# Replacements in an antibody Fv against ribosomal protein uS8

A loop phenylalanine stood out at the modelled binding site on small ribosomal subunit protein uS8 from Legionella pneumophila subsp. pneumophila. Every structure and binding outcome here was computed, and none came from an assay.

Target: MSMHDPIADMLTRIRNGQQAKHQQVTLVSSKLKEEIARVLKEEGYIQDFFIETLPNGLKSITLKLKYYHGRPVIEFIKRISRPGLRVYKSYKDLHSIPGFGVAILSTSKGIMTHVSAKVKGVGGEVICEVA

Starting Fv: VH: QVQLVQSGAEVKKPGASVKVSCKASGYTFTSYASNWVRQAPRQGLEWMGMIMIYYGITRYAQKFKDRVTMTRDTSTSTVYMELSSLRSEDTAVYYCARSVRYVRGARFMDYWGQGTLVTVSS VL: DIVMTQTPLSLSVTPGQPASISCRSSESLQFQEDITLLYWYLHKPGQPPQLLIYLVSNRYSGVPDRFSGSGSGTDFTLKISRVEAEDVGVYYCMQHDFSFGTFGGGTKVEIK

Predicted starting complex, target first:
């Protein structure tokens, strides 16, 4: 996987980890990854997450994957906005977000779901969709 | 106004297949899932399966997984449920219903079609 | 598969009197600390089913406040504080996780 899109890499590791029925996945952290993890936990898509500073000074993030009655909670997760093709939506356009689930947006008021963005009256960059 | 309008009643012979349609209007079709639920005479409601419209992903109850197929046509906002190898026990009213997921993982069926009677008799 | 068991199978209620319907699941329906995936539906004669209660205790839009839901884990209850003639029908509890759903066997409510 190309490291030109670290968020796409994060989402792929989650998807592969659940398919392999791993309890957790660990990757290099960033502020954006930490905020995505927070939203995933708040929405119930992952069990928990932890951040550690490694001896070399890099930060790692560990995502505890969530299963319900033996099945992965995340059925679908897809990168939407990419470095080579950004996707933005106004808050009025958030009802047009496809999929049975949530979109995670980067907005002027922080990283949040499309539901929260609509309540706060903000749009933003559509990072990913999760169902 | 949200509406789900189903195709009309059908009479089939054992061993045949039936395909029931459900046309949606009044909402963004691709933002929801569609479910199929049936009720045989003198019996309770029985969930058959669902399709996530945008992704085309299906989930079928174990009882039906070998005989049921759910599809959708986003250009006509229509979902279909096909049940094959029909038996007399498949005589039932078949309902389509949409699901929402806006409440922290909640999935509930808020709007239902009028139902389609399928009668299987020799 | 999760099994949903309802009791009683039927109720015959004098108008204005309370009714109580029990539902038990074979496995816990708790998804998160504050979210339990349990729903109640009403199937009135001659109509499609309708949603009454979502996530154990939340009334759906337009549902009268005489309907209330409660419970946790595997044990749930639907109460009607004062049964009215329009409440006649079959009540179903349902679990519906993110992929699969299962109805209870139903409880028929009739007016005496």
């Amino acid at each position: 996987m190309s490291m030109h899109d670290p968020i796409a890499d994060m989402l792929t590791r989650i998807r592969n980890g659940q398919q392999a029925k791993h309890q957790q996945v660990t990757l290099v952290s960033s502020k954006l990854k930490e905020e995505i993890a927070r939203v995933l936990k708040e929405e119930g898509y992952i069990q928990d997450f932890f951040i550690e500073t490694l001896p070399n000074g890099l930060k790692s993030i560990t995502l505890k994957l969530k299963y319900y009655h033996g099945r992965p909670v995340i059925e679908f997760i897809k990168r939407i906005s990419r470095p080579g093709l950004r996707v933005y939506k106004s808050y009025k356009d958030l009802h047009s977000i496809p999929g049975f689930g949530v979109a995670i947006l980067s907005t002027s008021k922080g990283i949040m779901t499309h539901v929260s963005a609509k309540v706060k009256g903000v749009g933003g960059e559509v990072i990913c969709e999760v169902a | 106004q949200v509406q789900l309008v189903q195709s009309g009643a059908e009479v089939k012979k054992p061993g045949a297949s039936v395909k029931v349609s459900c046309k949606a209007s009044g909402y963004t079709f691709t933002s929801y899932a569609s479910n199929w639920v049936r009720q045989a005479p003198r019996q309770g409601l029985e969930w058959m399966g669902m399709i996530m419209i945008y992704y085309g992903i299906t989930r079928y109850a174990q009882k039906f997984k070998d005989r049921v197929t759910m599809t959708r046509d986003t250009s006509t906002s229509t979902v279909y449920m096909e049940l094959s190898s029909l038996r007399s026990e498949d005589t039932a009213v078949y309902y389509c219903a949409r699901s929402v997921r806006y409440v922290r993982g909640a999935r509930f069926m808020d709007y239902w079609g009028q139902g389609t009677l399928v009668t299987v008799s020799s | 598969d999760i099994v949903m068991t309802q009791t009683p199978l039927s109720l015959s209620v004098t108008p204005g009197q309370p009714a109580s319907i029990s539902c038990r699941s074979s496995e816990s329906l708790q998804f998160q600390e504050d979210i339990t995936l349990l729903y109640w539906y009403l199937h009135k004669p001659g109509q499609p089913p309708q949603l009454l209660i979502y996530l154990v205790s939340n009334r759906y839009s337009g549902v009268p406040d005489r309907f209330s839901g409660s419970g946790s884990g595997t044990d749930f209850t639907l109460k009607i504080s004062r049964v009215e003639a329009e409440d006649v029908g079959v009540y179903y509890c349902m679990q519906h996780d993110f992929s699969f759903g299962t109805f209870g066997g139903g409880t028929k409510v009739e007016i005496k």

Binder residues carry HC (heavy chain) or LC (light chain), and unprefixed residues belong to the target. Numbering runs sequentially along each chain.

## Trial 1

HC Y102->A removed a CDR-H3 ring that had no stable target contact. Following this replacement, the Fv was predicted to bind about as tightly as the starting design, which remained the parent. Alanine made no contact either, suggesting the ring was dispensable, although HC R104 gained a hydrogen bond to the E42 backbone.

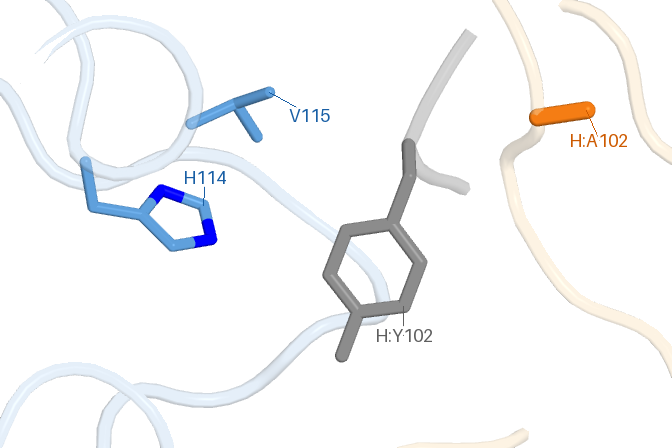
HC Y102->A with target H114 and V115, showing the old side chain in gray, the new in orange and the target in blue. Dashes in these pictures mark polar contacts in a single prediction; some don't hold up in repeat predictions, and the text doesn't count them.

## Trial 2

HC V100->K replaced a CDR-H3 valine that grazed target F100. Computed against the parent, the outcome was positive for binding, and the variant became the parent. Lysine only brushed target G99 and F100, but neighbouring HC R101 gained a salt bridge to E43 and a hydrogen bond to its backbone. The benefit was probably indirect.

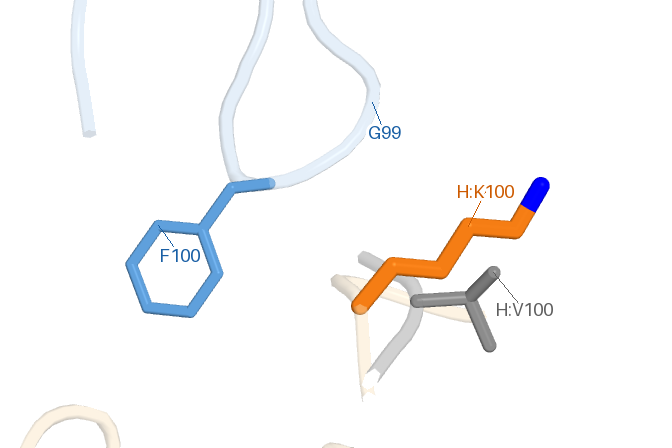
HC V100->K with target G99 and F100.

## Trial 3

This trial combined HC S34->T, LC Q32->F, LC L37->N and LC D97->L. The serine had no steady contact, the glutamine grazed G44 and K66, and the other two lay against Y68, with the aspartate also salt-bridging R71. When these were introduced, predicted binding was greatly weakened, and the parent stayed.

LC F32 reached K41 and E42, but the salt bridge, most packing on Y68 from the replaced residues, and three residues' contacts with H69 disappeared. Those losses plausibly outweighed the gains.

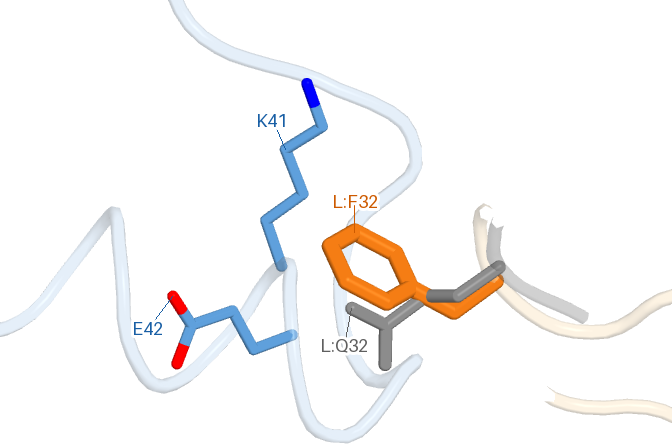
LC Q32->F with target K41 and E42, the old binder laid onto the new pose.

## Trial 4

HC A33->R and LC L37->Y enlarged residues resting on target F100 and Y68, respectively. With this pair, modelled binding suffered, and neither was kept. Tyrosine still met Y68, while arginine traded the phenylalanine for a salt bridge with E75. HC M52 also left target F100, and HC R101 lost its hydrogen bond to Y45, suggesting that added bulk disturbed the fit.

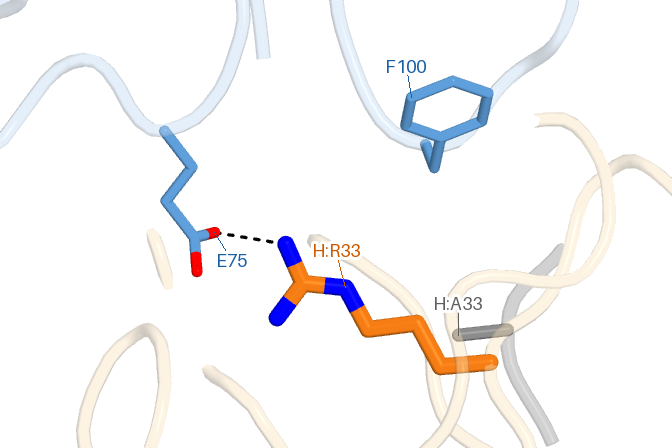
HC A33->R with target E75 and F100.

## Trial 5

HC Y55->F came with LC S28->H, LC L37->I and LC D97->I. The tyrosine had touched F76 and hydrogen-bonded to E129, and the serine had a backbone hydrogen bond with H69. The other two flanked Y68, with the aspartate paired to R71. Together the replacements strongly disfavored predicted binding and were discarded. No reliable pose emerged, so the loss of polar partners for E129 and R71 was only a possible cause.

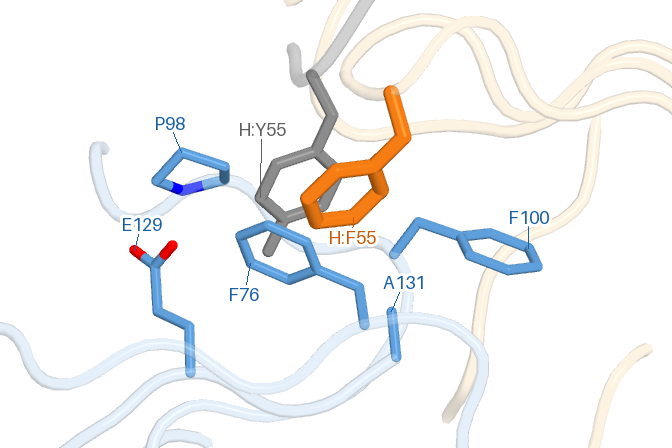
HC Y55->F with target F76, P98, F100, E129 and A131.

## Trial 6

HC R104->K changed a residue without stable contacts, and LC F98->P replaced a CDR-L3 ring lying against Y68 and V73. Given both, predicted binding rose, and this became the parent. Lysine settled against E43, while proline only skimmed target V73 and F100. A positive charge near the glutamate or a stiffer CDR-L3 may have helped, but the two were not separated.

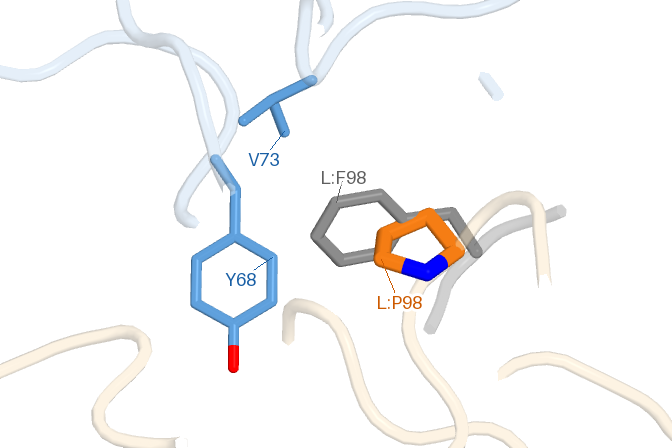
LC F98->P with target Y68 and V73.

## Trial 7

HC I57->Y joined LC L29->I, LC F31->D and LC Q32->N. The isoleucine had touched F76, the leucine had a backbone hydrogen bond with Y68, and the glutamine made glancing contacts. LC F31 had nestled among G44, K66, Y68 and V73. Following these replacements, the Fv was predicted to bind far less tightly, so the parent stood. The pose was too uncertain to read, though putting a charge in that aromatic ring's place was a plausible cost.

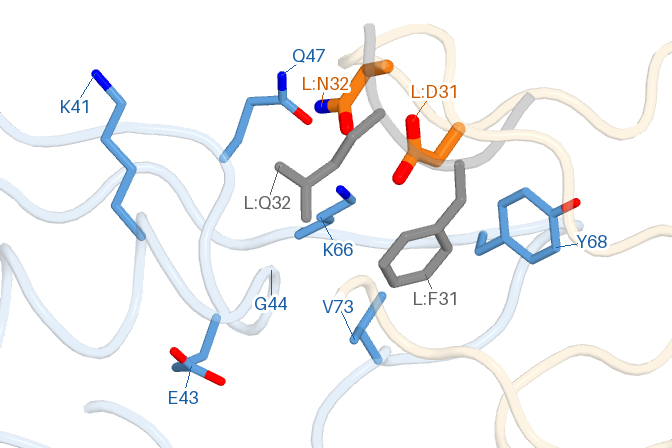
LC F31->D and LC Q32->N laid onto the parent's pose, with target G44, K66, Y68 and V73.

## Trial 8

The replacements were HC Y55->M, HC R101->N, LC S28->L and LC D97->H. The arginine had engaged E43, Y45, G101 and V102. The tyrosine had met F76 and E129, the serine H69, and the aspartate Y68 and R71. Against the parent, the computed outcome was strongly negative, and the set was dropped.

Asparagine kept the Y45 hydrogen bond, but the salt bridges to E43 and R71 vanished, as did the bond to E129. Losing two charge pairs probably contributed.

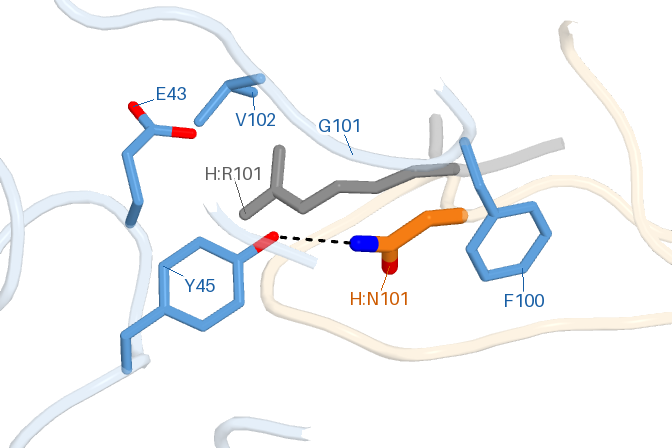
HC R101->N with target E43, Y45, F100, G101 and V102.

## Trial 9

HC M52->I altered a CDR-H2 residue touching target E75 and F100. When it was introduced, predicted binding was essentially unchanged, and the parent was retained. Isoleucine kept only the phenylalanine contact, suggesting that a hydrophobic side chain against that ring sufficed.

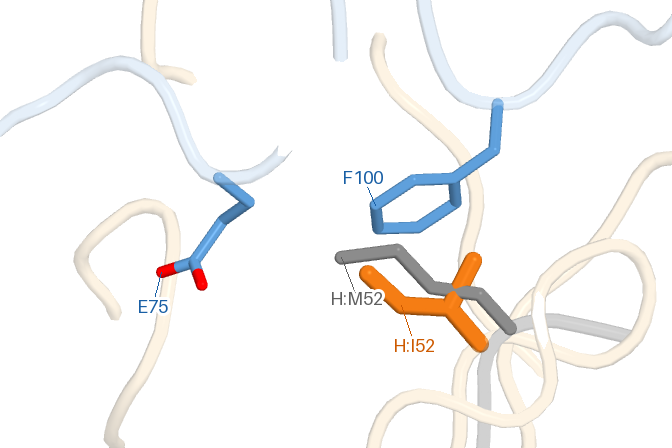
HC M52->I with target E75 and F100.

## Trial 10

HC A33->M, HC R101->D, LC E27->Q and LC F100->L changed residues contacting target F100, E43, H69 and R71, respectively. For this combination, modelled binding suffered badly, and nothing was carried forward. Three positions kept their partners, but HC D101 lost E43 and Y45 and lay against target F100. Charge reversal near E43 was the likeliest cause, though it was not tested alone.

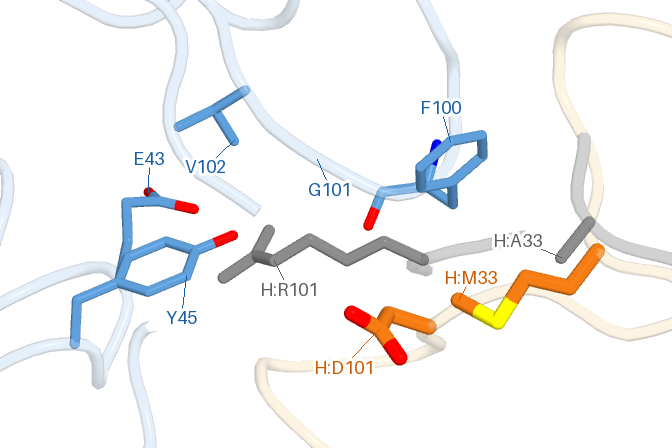
HC R101->D and HC A33->M with target E43, Y45, F100, G101 and V102.

## Trial 11

HC M52->D replaced the methionine lying against target E75 and F100. This disfavored predicted binding, so methionine stayed. Aspartate still touched the ring and CDR-H1 gained contacts with H95 and G99, while HC K104 left E43. Since isoleucine had been tolerated, the penalty probably came from placing a negative charge beside E75 and a nonpolar ring.

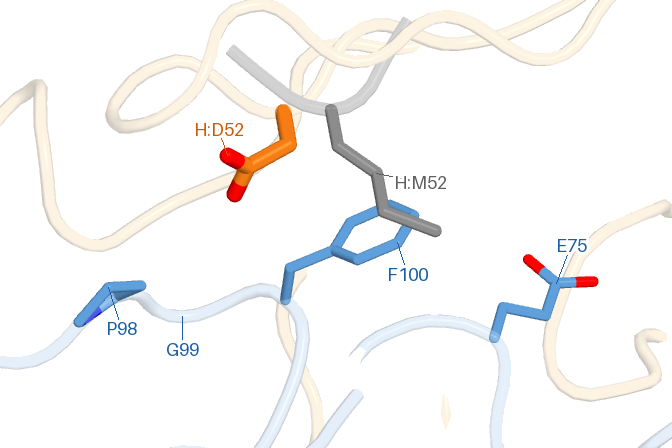
HC M52->D with target E75, P98, G99 and F100.

## Trial 12

HC Y102->A was paired with LC Q32->L. The tyrosine had no lasting contact, and the glutamine brushed K41, E43, G44 and K66. Given the pair, predicted binding dropped, and the parent was kept. Leucine rested on G44, and HC R101 lost V102. The alanine had been neutral in the starting design, which pointed to leucine suiting this polar patch poorly.

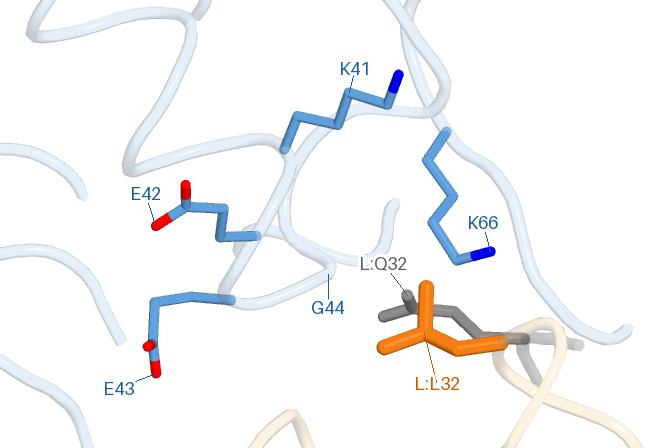
LC Q32->L with target K41, E42, E43, G44 and K66.

## Trial 13

LC S28->D and LC L29->G changed CDR-L1 residues that made backbone hydrogen bonds with H69 and Y68. Following both, the Fv was expected to bind far less tightly, and the parent remained. Both bonds survived, and although HC K104 left E43, the contacts did not explain so large a drop. Glycine may have loosened the loop.

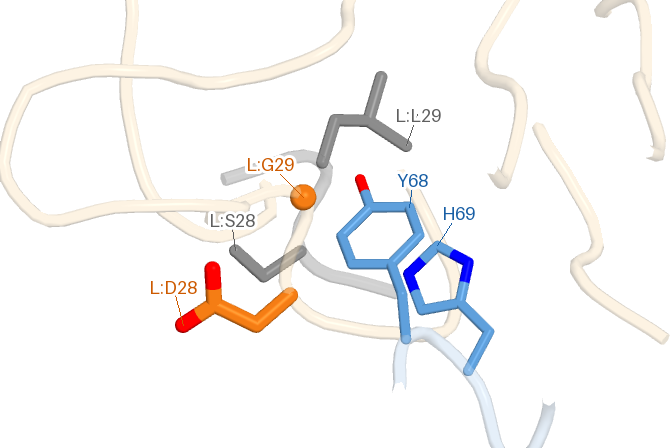
LC S28->D and LC L29->G with target Y68 and H69.

## Trial 14

HC R107->K and LC F100->L replaced residues lying against target F100 and R71, respectively. Computed against the parent, the outcome was flat, and neither was adopted. Both contacts persisted, suggesting that chemically similar side chains could supply this packing.

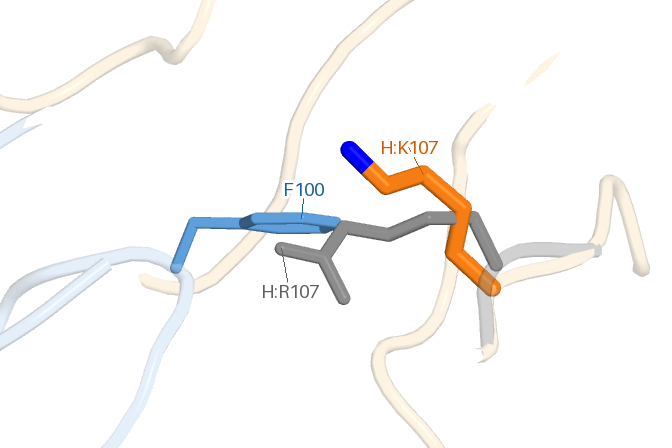
HC R107->K with target F100.

## Trial 15

HC S31->N, HC S34->M, HC T58->I and HC S99->M came together. HC S31 had skimmed target H95, I97, G99 and F100, HC S99 had grazed the same phenylalanine, and the other two had no steady contact. When they were introduced, predicted binding improved, making this the parent.

Asparagine hydrogen-bonded to the G99 backbone, as did the HC T30 backbone, and HC M99 pressed against target F100. HC M34 and HC I58 stayed out of contact. A closer grip on this loop apparently outweighed lost hydrogen bonds to E129 and the E43 backbone, but no single replacement could be credited.

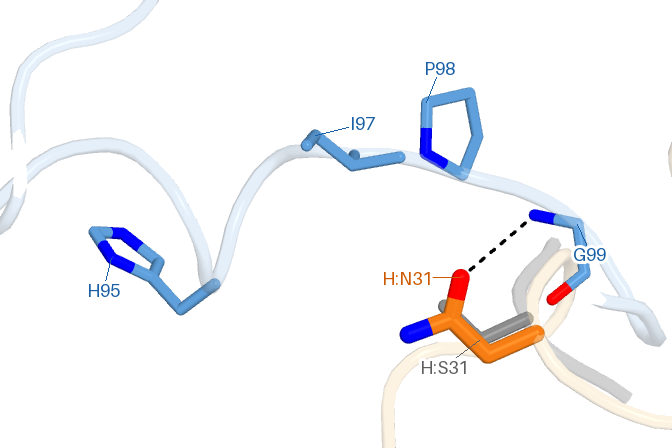
HC S31->N with target H95, I97, P98 and G99.

## The final design and what the predictions favored

The best design combined the replacements from trials 2, 6 and 15. It had a confidently modelled interface and was predicted to bind far better than the start.

Final Fv: VH: QVQLVQSGAEVKKPGASVKVSCKASGYTFTNYAMNWVRQAPRQGLEWMGMIMIYYGIIRYAQKFKDRVTMTRDTSTSTVYMELSSLRSEDTAVYYCARMKRYVKGARFMDYWGQGTLVTVSS VL: DIVMTQTPLSLSVTPGQPASISCRSSESLQFQEDITLLYWYLHKPGQPPQLLIYLVSNRYSGVPDRFSGSGSGTDFTLKISRVEAEDVGVYYCMQHDPSFGTFGGGTKVEIK

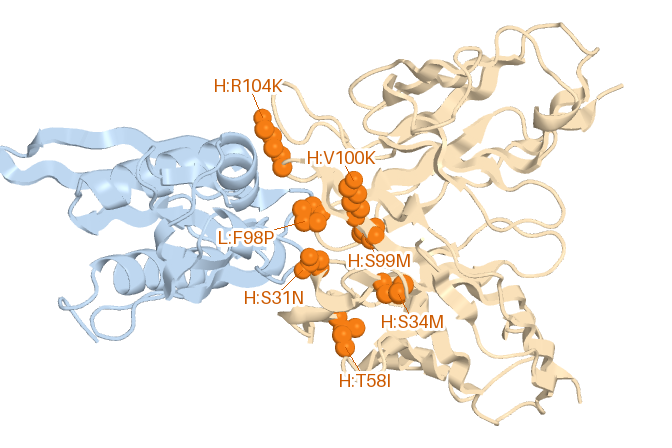
The final complex, with the target pale blue, the binder pale orange and side chains differing from the start as orange spheres.

The predictions favored nonpolar packing around target F100, supplied by small HC A33, methionine or isoleucine at HC 52, and HC M99. Hydrogen bonds from HC T30 and HC N31 held the adjacent G99 backbone. On the light chain, aromatic LC F31 and aliphatic LC L37 covered Y68.

The favored designs also matched charges, with HC R101 and HC K104 at E43, HC R59 (never varied) at E75, and LC D97 at R71. Every variant that replaced HC R101 or LC D97 fared far worse, though always alongside other replacements.

The predictions argued against an acid at HC 52. Less certainly, because these came in combinations, they disfavored bulk at HC 33, a charge at LC 31, a hydrophobic residue at LC 32, and aspartate and glycine together at LC 28 and LC 29.